User: The target is a Bola-like protein from Microbotryomycetes: MSSAPALGPVEQAIRQRLEESLHPTSLDITNDSSKHRHHAPMKAIGGGDGETHFTVNVVSERFEGMRVIQRHRLVNDALKPLFDAGLHALAIRAKSPKEVGGA

The starting design is an 86-residue minibinder: SMTDREFFEFLQEKFGLKISEKVKEGAILNNARLLLLENPGLSIEKVREIKEIMLDYMREKGSPEEEIENVREFLDLVIEDREAAQ

This is the structural model for those sequences.
Amino acid sequence: MSSAPALGPVEQAIRQRLEESLHPTSLDITNDSSKHRHHAPMKAIGGGDGETHFTVNVVSERFEGMRVIQRHRLVNDALKPLFDAGLHALAIRAKSPKEVGGA
Amino acid sequence: SMTDREFFEFLQEKFGLKISEKVKEGAILNNARLLLLENPGLSIEKVREIKEIMLDYMREKGSPEEEIENVREFLDLVIEDREAAQ
């Protein structure tokens, strides 16, 4: 098993599930959880506090011809068990490869 | 004080919306996404009104600015998408 920099189990699960569901040509997952501790000292952000907030930039051919809200539906569906298990906040940017002009 | 469940129930009542049973406290972006997915027929005008109400709610409860901006960005994408479809 390759030893990448230590990633939390939630980030790994997000990556695995999106890879299996969307076969992305590009997938960038950013853990934003530390930013929210600085602004909210014990509000409703619960345990597992190092992996509660993420930003996902996903590029997939499956999004071709899809309206933005339906792309979000696909991502949300792929990650449903994670939301059920406590994933709090996920910012989603979902584009087709043809839409990635400067990337 | 008002919980996120109570807030989303208020939106449901005010706008006649279908709301997922899975309103989770502290997860306003996810709750907002589900709200819009459950209500694809909302007019652009109603989505704009929901945006202002939701952002005001988040400011009043002291949500972090980054969370507020993520909600704003999502709702703006919905509005832009619906404008393009009109």
């Amino acid at each position: 098993m390759s030893s990448a920099p230590a990633l939390g189990p939630v980030e790994q699960a997000i990556r695995q599930r999106l890879e299996e569901s969307l076969h992305p040509t590009s997938l960038d997952i950013t853990n934003d959880s530390s930013k929210h501790r600085h602004h909210a000292p014990m509000k409703a952000i619960g345990g597992g506090d190092g992996e509660t907030h993420f930003t996902v930039n996903v590029v997939s051919e499956r999004f071709e011809g899809m309206r933005v809200i339906q792309r979000h539906r696909l991502v949300n569906d792929a990650l449903k068990p994670l939301f059920d298990a406590g994933l709090h906040a996920l910012a989603i940017r979902a584009k087709s490869p043809k839409e990635v002009g400067g990337a | 004080s008002m919980t996120d469940r109570e807030f989303f129930e208020f939106l449901q009542e005010k706008f006649g919306l279908k709301i997922s049973e899975k309103v989770k406290e502290g997860a306003i972006l996810n709750n907002a996404r589900l709200l819009l997915l459950e209500n694809p027929g909302l007019s652009i005008e109603k989505v704009r009104e929901i945006k202002e109400i939701m952002l005001d709610y988040m400011r009043e409860k002291g949500s972090p600015e980054e969370e507020i901006e993520n909600v704003r960005e999502f709702l703006d994408l919905v509005i832009e998408d619906r404008e393009a479809a009109q």

Where does it sit?

Advisor: The site spans the target's helical residues V68, I69, H72, R73, N76, K80, F83 and D84, strand residues H53 and L90 to R93, and loop residues including H36, H39, R67 and H88. The binder faces it mainly with helices 2 and 4. All structures here are predicted, and each outcome comes from comparing modelled interfaces, not from measurement.

User: What do the binder mutations A27I and F74L do? A27 rests against target H88, and F74 against target I69 and H72.

Advisor: This mutant is predicted to bind more weakly than the start. I27 still meets H88, but L74 only grazes H72. Losing the ring's packing may be the cost, though the two mutations aren't separated.

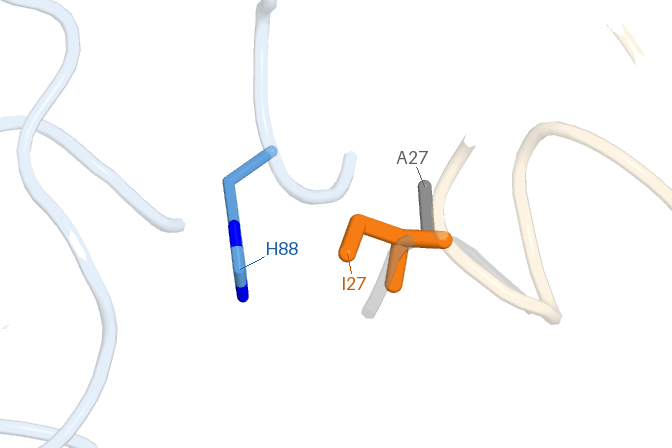
A27I beside target H88, with the old side chain gray, the new one orange and target residues blue. These views use one predicted model apiece and draw its polar contacts as dashes; the text goes by what most predictions agree on, which may be fewer bonds.

User: What about R82K and A85H, in helix 4? Both original residues just brush target R67.

Advisor: The calculation favors the pair, which becomes the current lead. K82 remains marginal, while H85 packs against R67 and hydrogen-bonds to it, making histidine the likelier contributor. Binder E21 also gains a salt bridge to target K80.

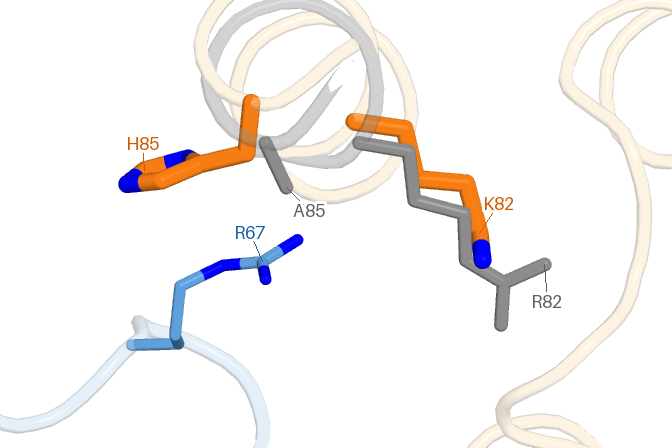
A85H and R82K with target R67.

User: And E66S? E66 leans on target K35, close to the like charge of D32.

Advisor: Predicted binding is essentially unchanged, so the current lead stays. S66 has no stable contact; perhaps shedding a repulsion offsets the lost packing.

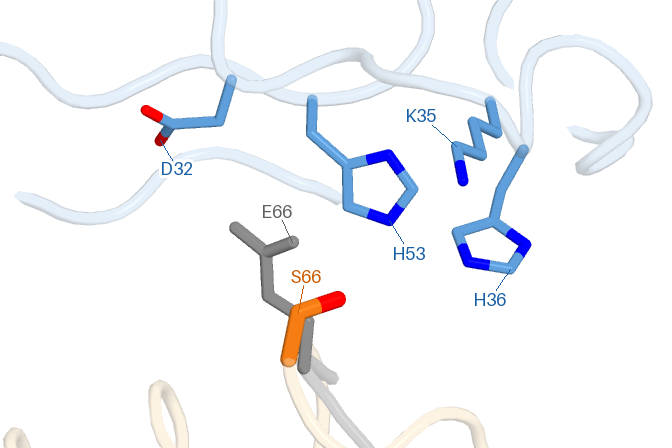
E66S with target D32, K35, H36 and H53.

User: L37, in helix 2, packs against target I69 and R73. What happens with L37F?

Advisor: It is predicted to bind more tightly and takes over as the current lead. F37 keeps those contacts and a backbone hydrogen bond to R73, and also reaches H72 and N76. The broader ring probably covers the target helix better. Binder R33 gains a hydrogen bond to target N76, although E21's salt bridge goes.

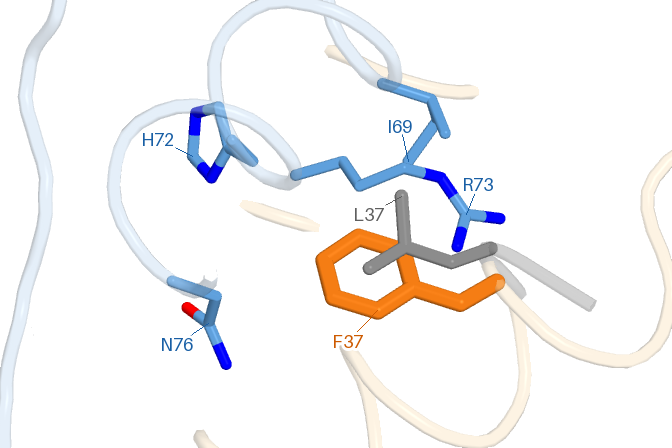
L37F with target I69, H72, R73 and N76.

User: Take G26S, R33A and E66D together. On the target, G26 skims H39 and H88, and E66 pairs with K35. R33 packs on H72 and I92 and hydrogen-bonds to N76 and the L90 backbone.

Advisor: The calculation strongly disfavors this mutant. S26 and A33 hold no lasting contacts, and D66 retains only the repulsion from D32. Losing R33's links to both helix and strand is a plausible cause, but it isn't isolated.

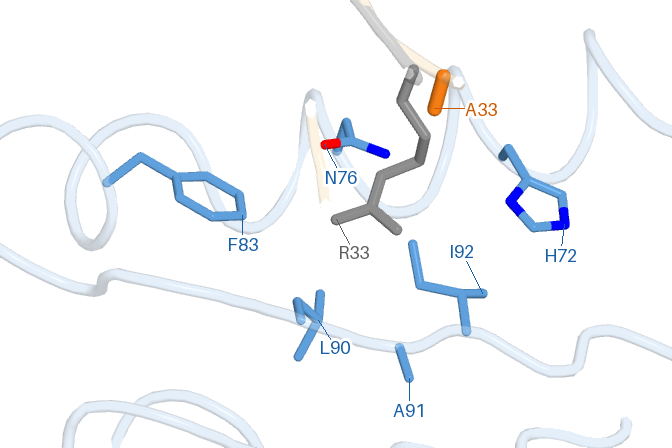
R33A with target H72, N76, L90 and I92.

User: What does R33Q alone do to those links?

Advisor: The calculation rates it level with the current lead, which stands. Q33 gives up the packing but keeps both hydrogen bonds, suggesting that they matter more than the positive charge.

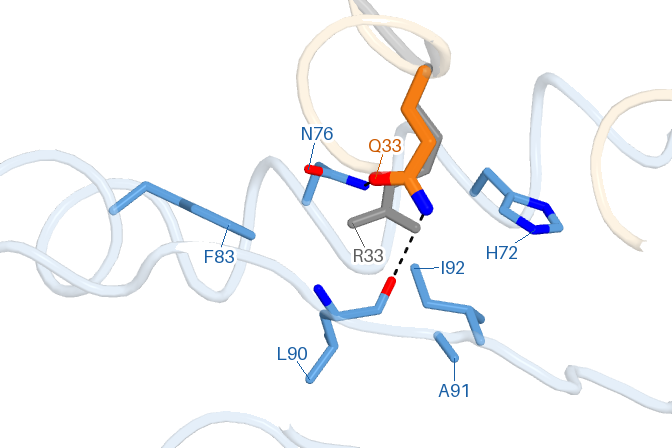
R33Q with target H72, N76, L90 and I92.

User: How about E66Y with E73D? The binder's E66 and E73 form salt bridges to target K35 and R93, respectively.

Advisor: Predicted binding hardly moves, and neither mutation is kept. Y66 lies against target H36 and H53, while the shorter D73 loses R93. Either the bridges add little or the new packing compensates.

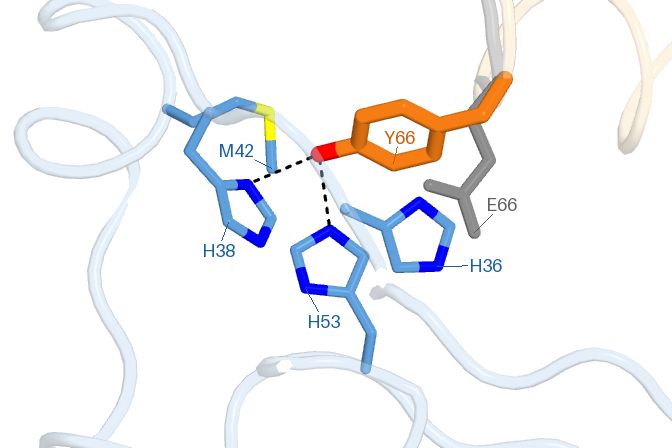
E66Y with target H36 and H53, the old binder laid onto the new pose.

User: Consider A27L, L36P and L77F. The originals touch target H88, I69 and, faintly, V68, in that order.

Advisor: This mutant is heavily disfavored by the calculation, with no reliable placement from which to read contacts. Proline could disrupt helix 2, since it lacks a backbone NH, but the other mutations may contribute.

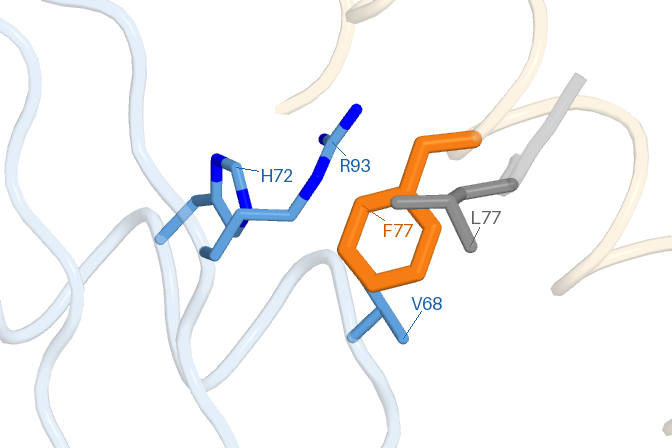
L77F with target V68, H72 and R93.

User: And F37G with D81E? F37 covers target I69, H72, R73 and N76, while D81 packs on target R67 and V68 and salt-bridges to R67.

Advisor: Predicted binding is far weaker, and the model cannot position the binder with confidence. Glycine removes the ring and tends to destabilize helices, which could explain it. The share owed to D81E is unknown.

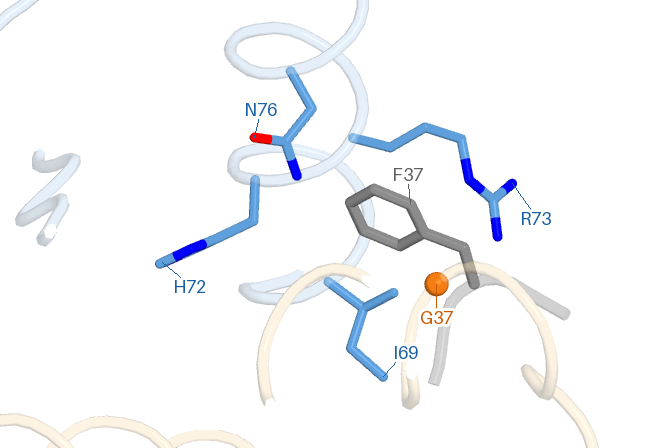
F37G with target I69, H72, R73 and N76.

User: What of R33K and L36I? R33 bonds to target N76 and L90, and binder L36 sits against target I69.

Advisor: The calculation disfavors them by a wide margin. K33 keeps only the L90 backbone bond, and I36 loses its hold on I69. Lysine's single amino group may be unable to span both partners, though either mutation could be responsible.

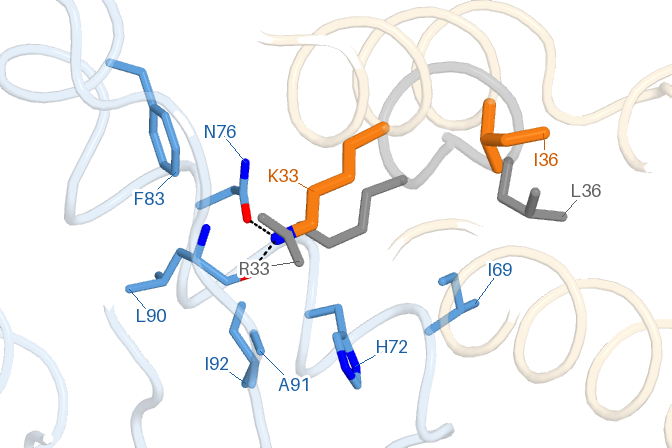
R33K and L36I with target I69, N76 and L90.

User: Suppose E66S is combined with E73R and L77E. The two glutamates pair with target K35 and R93, and L77 scarcely reaches target V68.

Advisor: Tighter binding is predicted, and all three enter the current lead. E77 packs against V68 and hydrogen-bonds to target H72, and S66 bonds to target H36. Binder R73 packs on R93 despite their like charges. E77's added contacts are an appealing explanation, but it isn't tested alone.

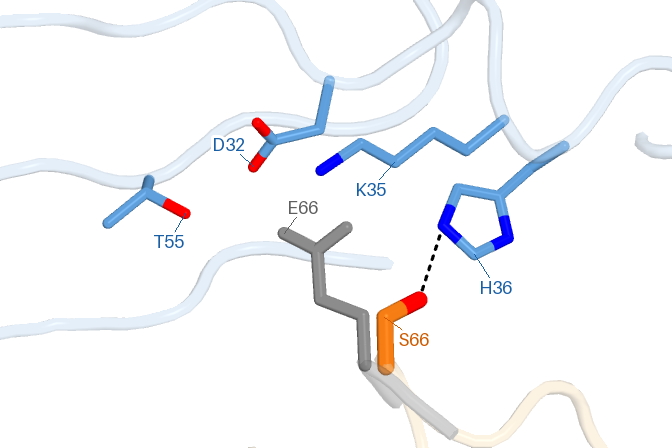
E66S with target D32, K35, H36 and T55.

User: Then what does R73L do, replacing the binder arginine that lies against target R93?

Advisor: It makes little difference to the prediction, so arginine stays. L73 has no persistent contact, which suggests that packing on R93 brings little net benefit.

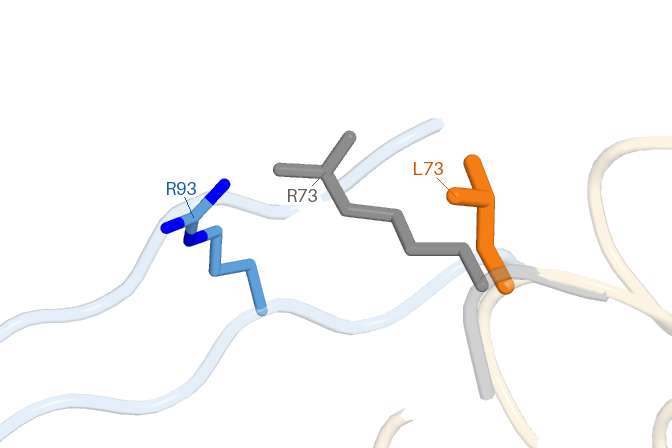
R73L beside target R93.

User: What about D81Q? D81 has its salt bridge to target R67 and touches V68.

Advisor: The mutant is predicted to bind more weakly. Q81 touches both residues and bonds to V68's backbone, but being neutral it cannot form the bridge. Binder E77, V78 and H85 also lose interactions, so the aspartate may steady this end of helix 4.

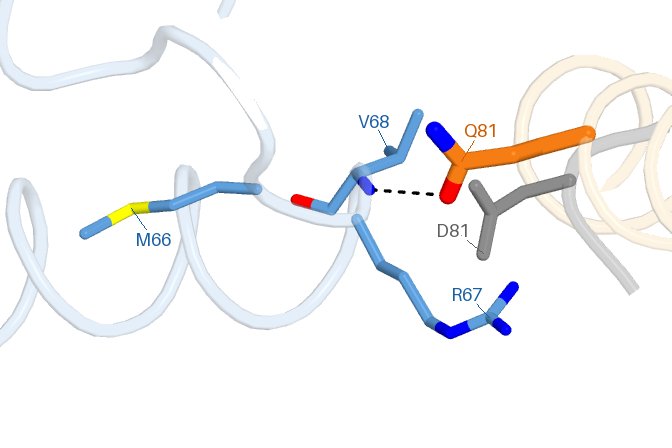
D81Q with target M66, R67 and V68.

User: And D81Q together with E67K? Binder E67 hydrogen-bonds to target H36, H39 and H53.

Advisor: Against the current lead, this pair is strongly disfavored by the calculation. K67 rests on H36 with none of those bonds, and Q81 again lacks the bridge. The drop exceeds that of D81Q alone, suggesting that the histidines suit a hydrogen-bond acceptor better than lysine.

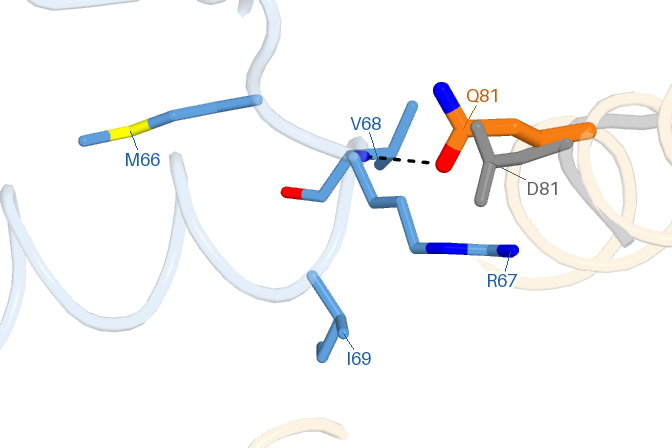
D81Q with target M66, R67, V68 and I69.

User: How does F74T fare, given F74's packing against target I69 and H72?

Advisor: Much weaker binding is predicted. T74 makes only glancing contact with H72, as leucine does. With a single mutation, this is firmer evidence that the spot needs a large hydrophobic side chain.

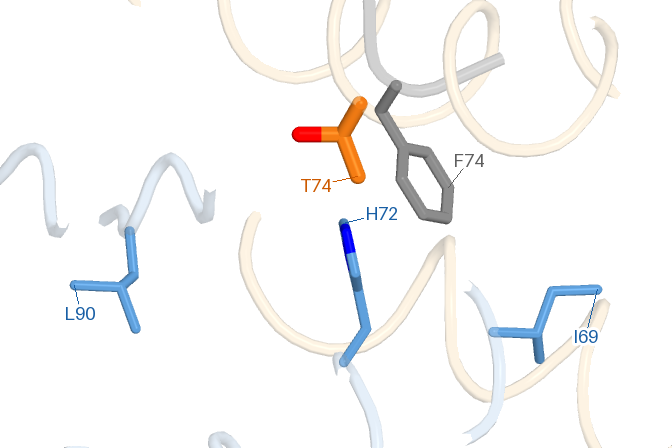
F74T with target I69, H72 and L90.

User: What does R33S do to the arginine's bonds with target N76 and the L90 backbone?

Advisor: The calculation disfavors it sharply. S33 bonds to target R73 and N76 but loses L90, and binder F37 slips off target I69 and H72. Serine seems too short to join helix and strand; of the substitutes, only glutamine keeps both bonds.

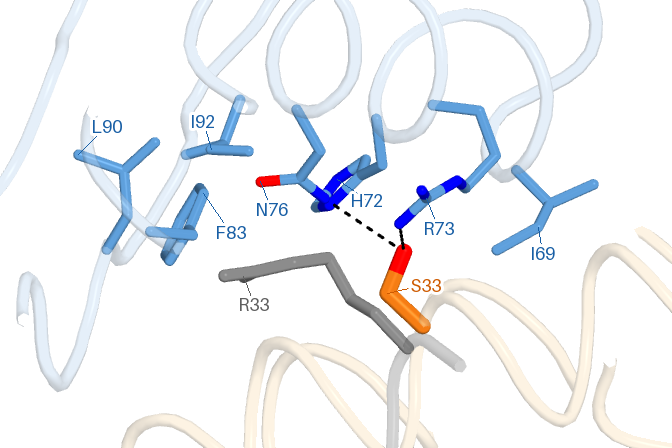
R33S with target H72, R73, N76 and L90.

User: What about F74Y with V78N? Both original residues pack on target I69, and F74 also on H72.

Advisor: This mutant is predicted to bind far more weakly, and its placement is uncertain. Both mutations bring polar groups toward the hydrophobic I69, which may be costly, but there are no dependable contacts to check.

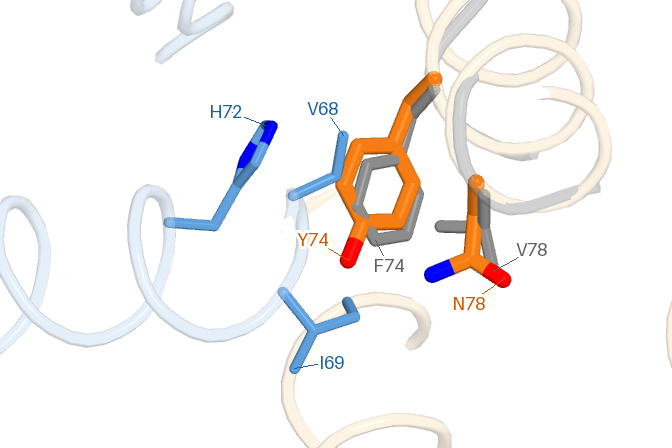
F74Y and V78N with target V68, I69 and H72, the mutant laid onto the earlier design's pose.

User: And K22R, L29Y and P64I? K22 sits near the like charge of target K80, L29 packs on target A91, and P64 on target H36.

Advisor: The trio is disfavored by the calculation. R22 stays near K80 and gains a salt bridge to target D84, Y29 bonds to the backbone of target L90 and I92, and I64 still meets H36. These added contacts don't explain the decline.

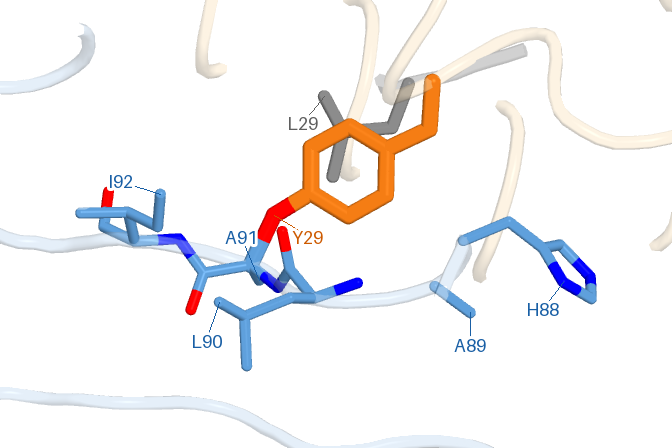
L29Y with target H88, A89, L90, A91 and I92.

User: Which design is best overall?

Advisor: The current lead, carrying L37F, E66S, E73R, L77E, R82K and A85H. It is predicted to bind much more tightly than the start, with a confidently modelled interface.

Its sequence is: SMTDREFFEFLQEKFGLKISEKVKEGAILNNARLLLFENPGLSIEKVREIKEIMLDYMREKGSPESEIENVRRFLDEVIEDKEAHQ

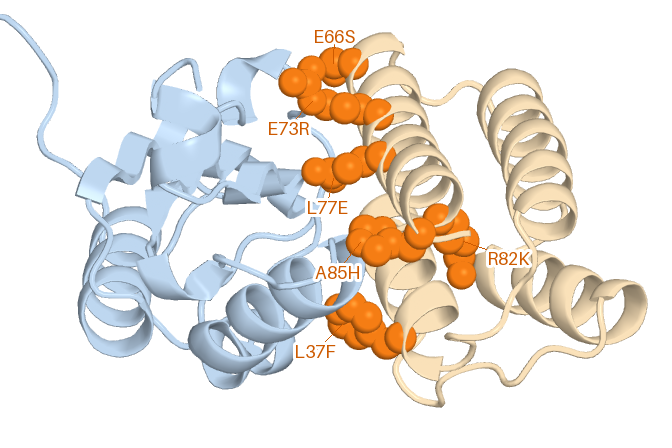
The final complex, with the target pale blue, the binder pale orange and side chains that differ from the start as orange spheres.

User: What does this target want from a binder?

Advisor: The predictions favor phenylalanines at binder positions 37 and 74, covering target I69 and H72, with L36 and V78 alongside. Position 33 suits arginine or glutamine, long enough to hydrogen-bond to both target N76 and the L90 backbone. Aspartate at 81 pairs with target R67, and glutamate at 67 bonds to target H36, H39 and H53. Histidine at 85 and glutamate at 77 also appear useful, though each arrives with other mutations. Binder positions 66 and 73 are comparatively tolerant.

The predictions argue against shrinking either aromatic residue, placing a short side chain at 33, or removing the negative charge at 81. On evidence from combined mutations, they also discourage lysine at 33 or 67, proline or glycine in helix 2, and polar replacements at 74 and 78 beside target I69.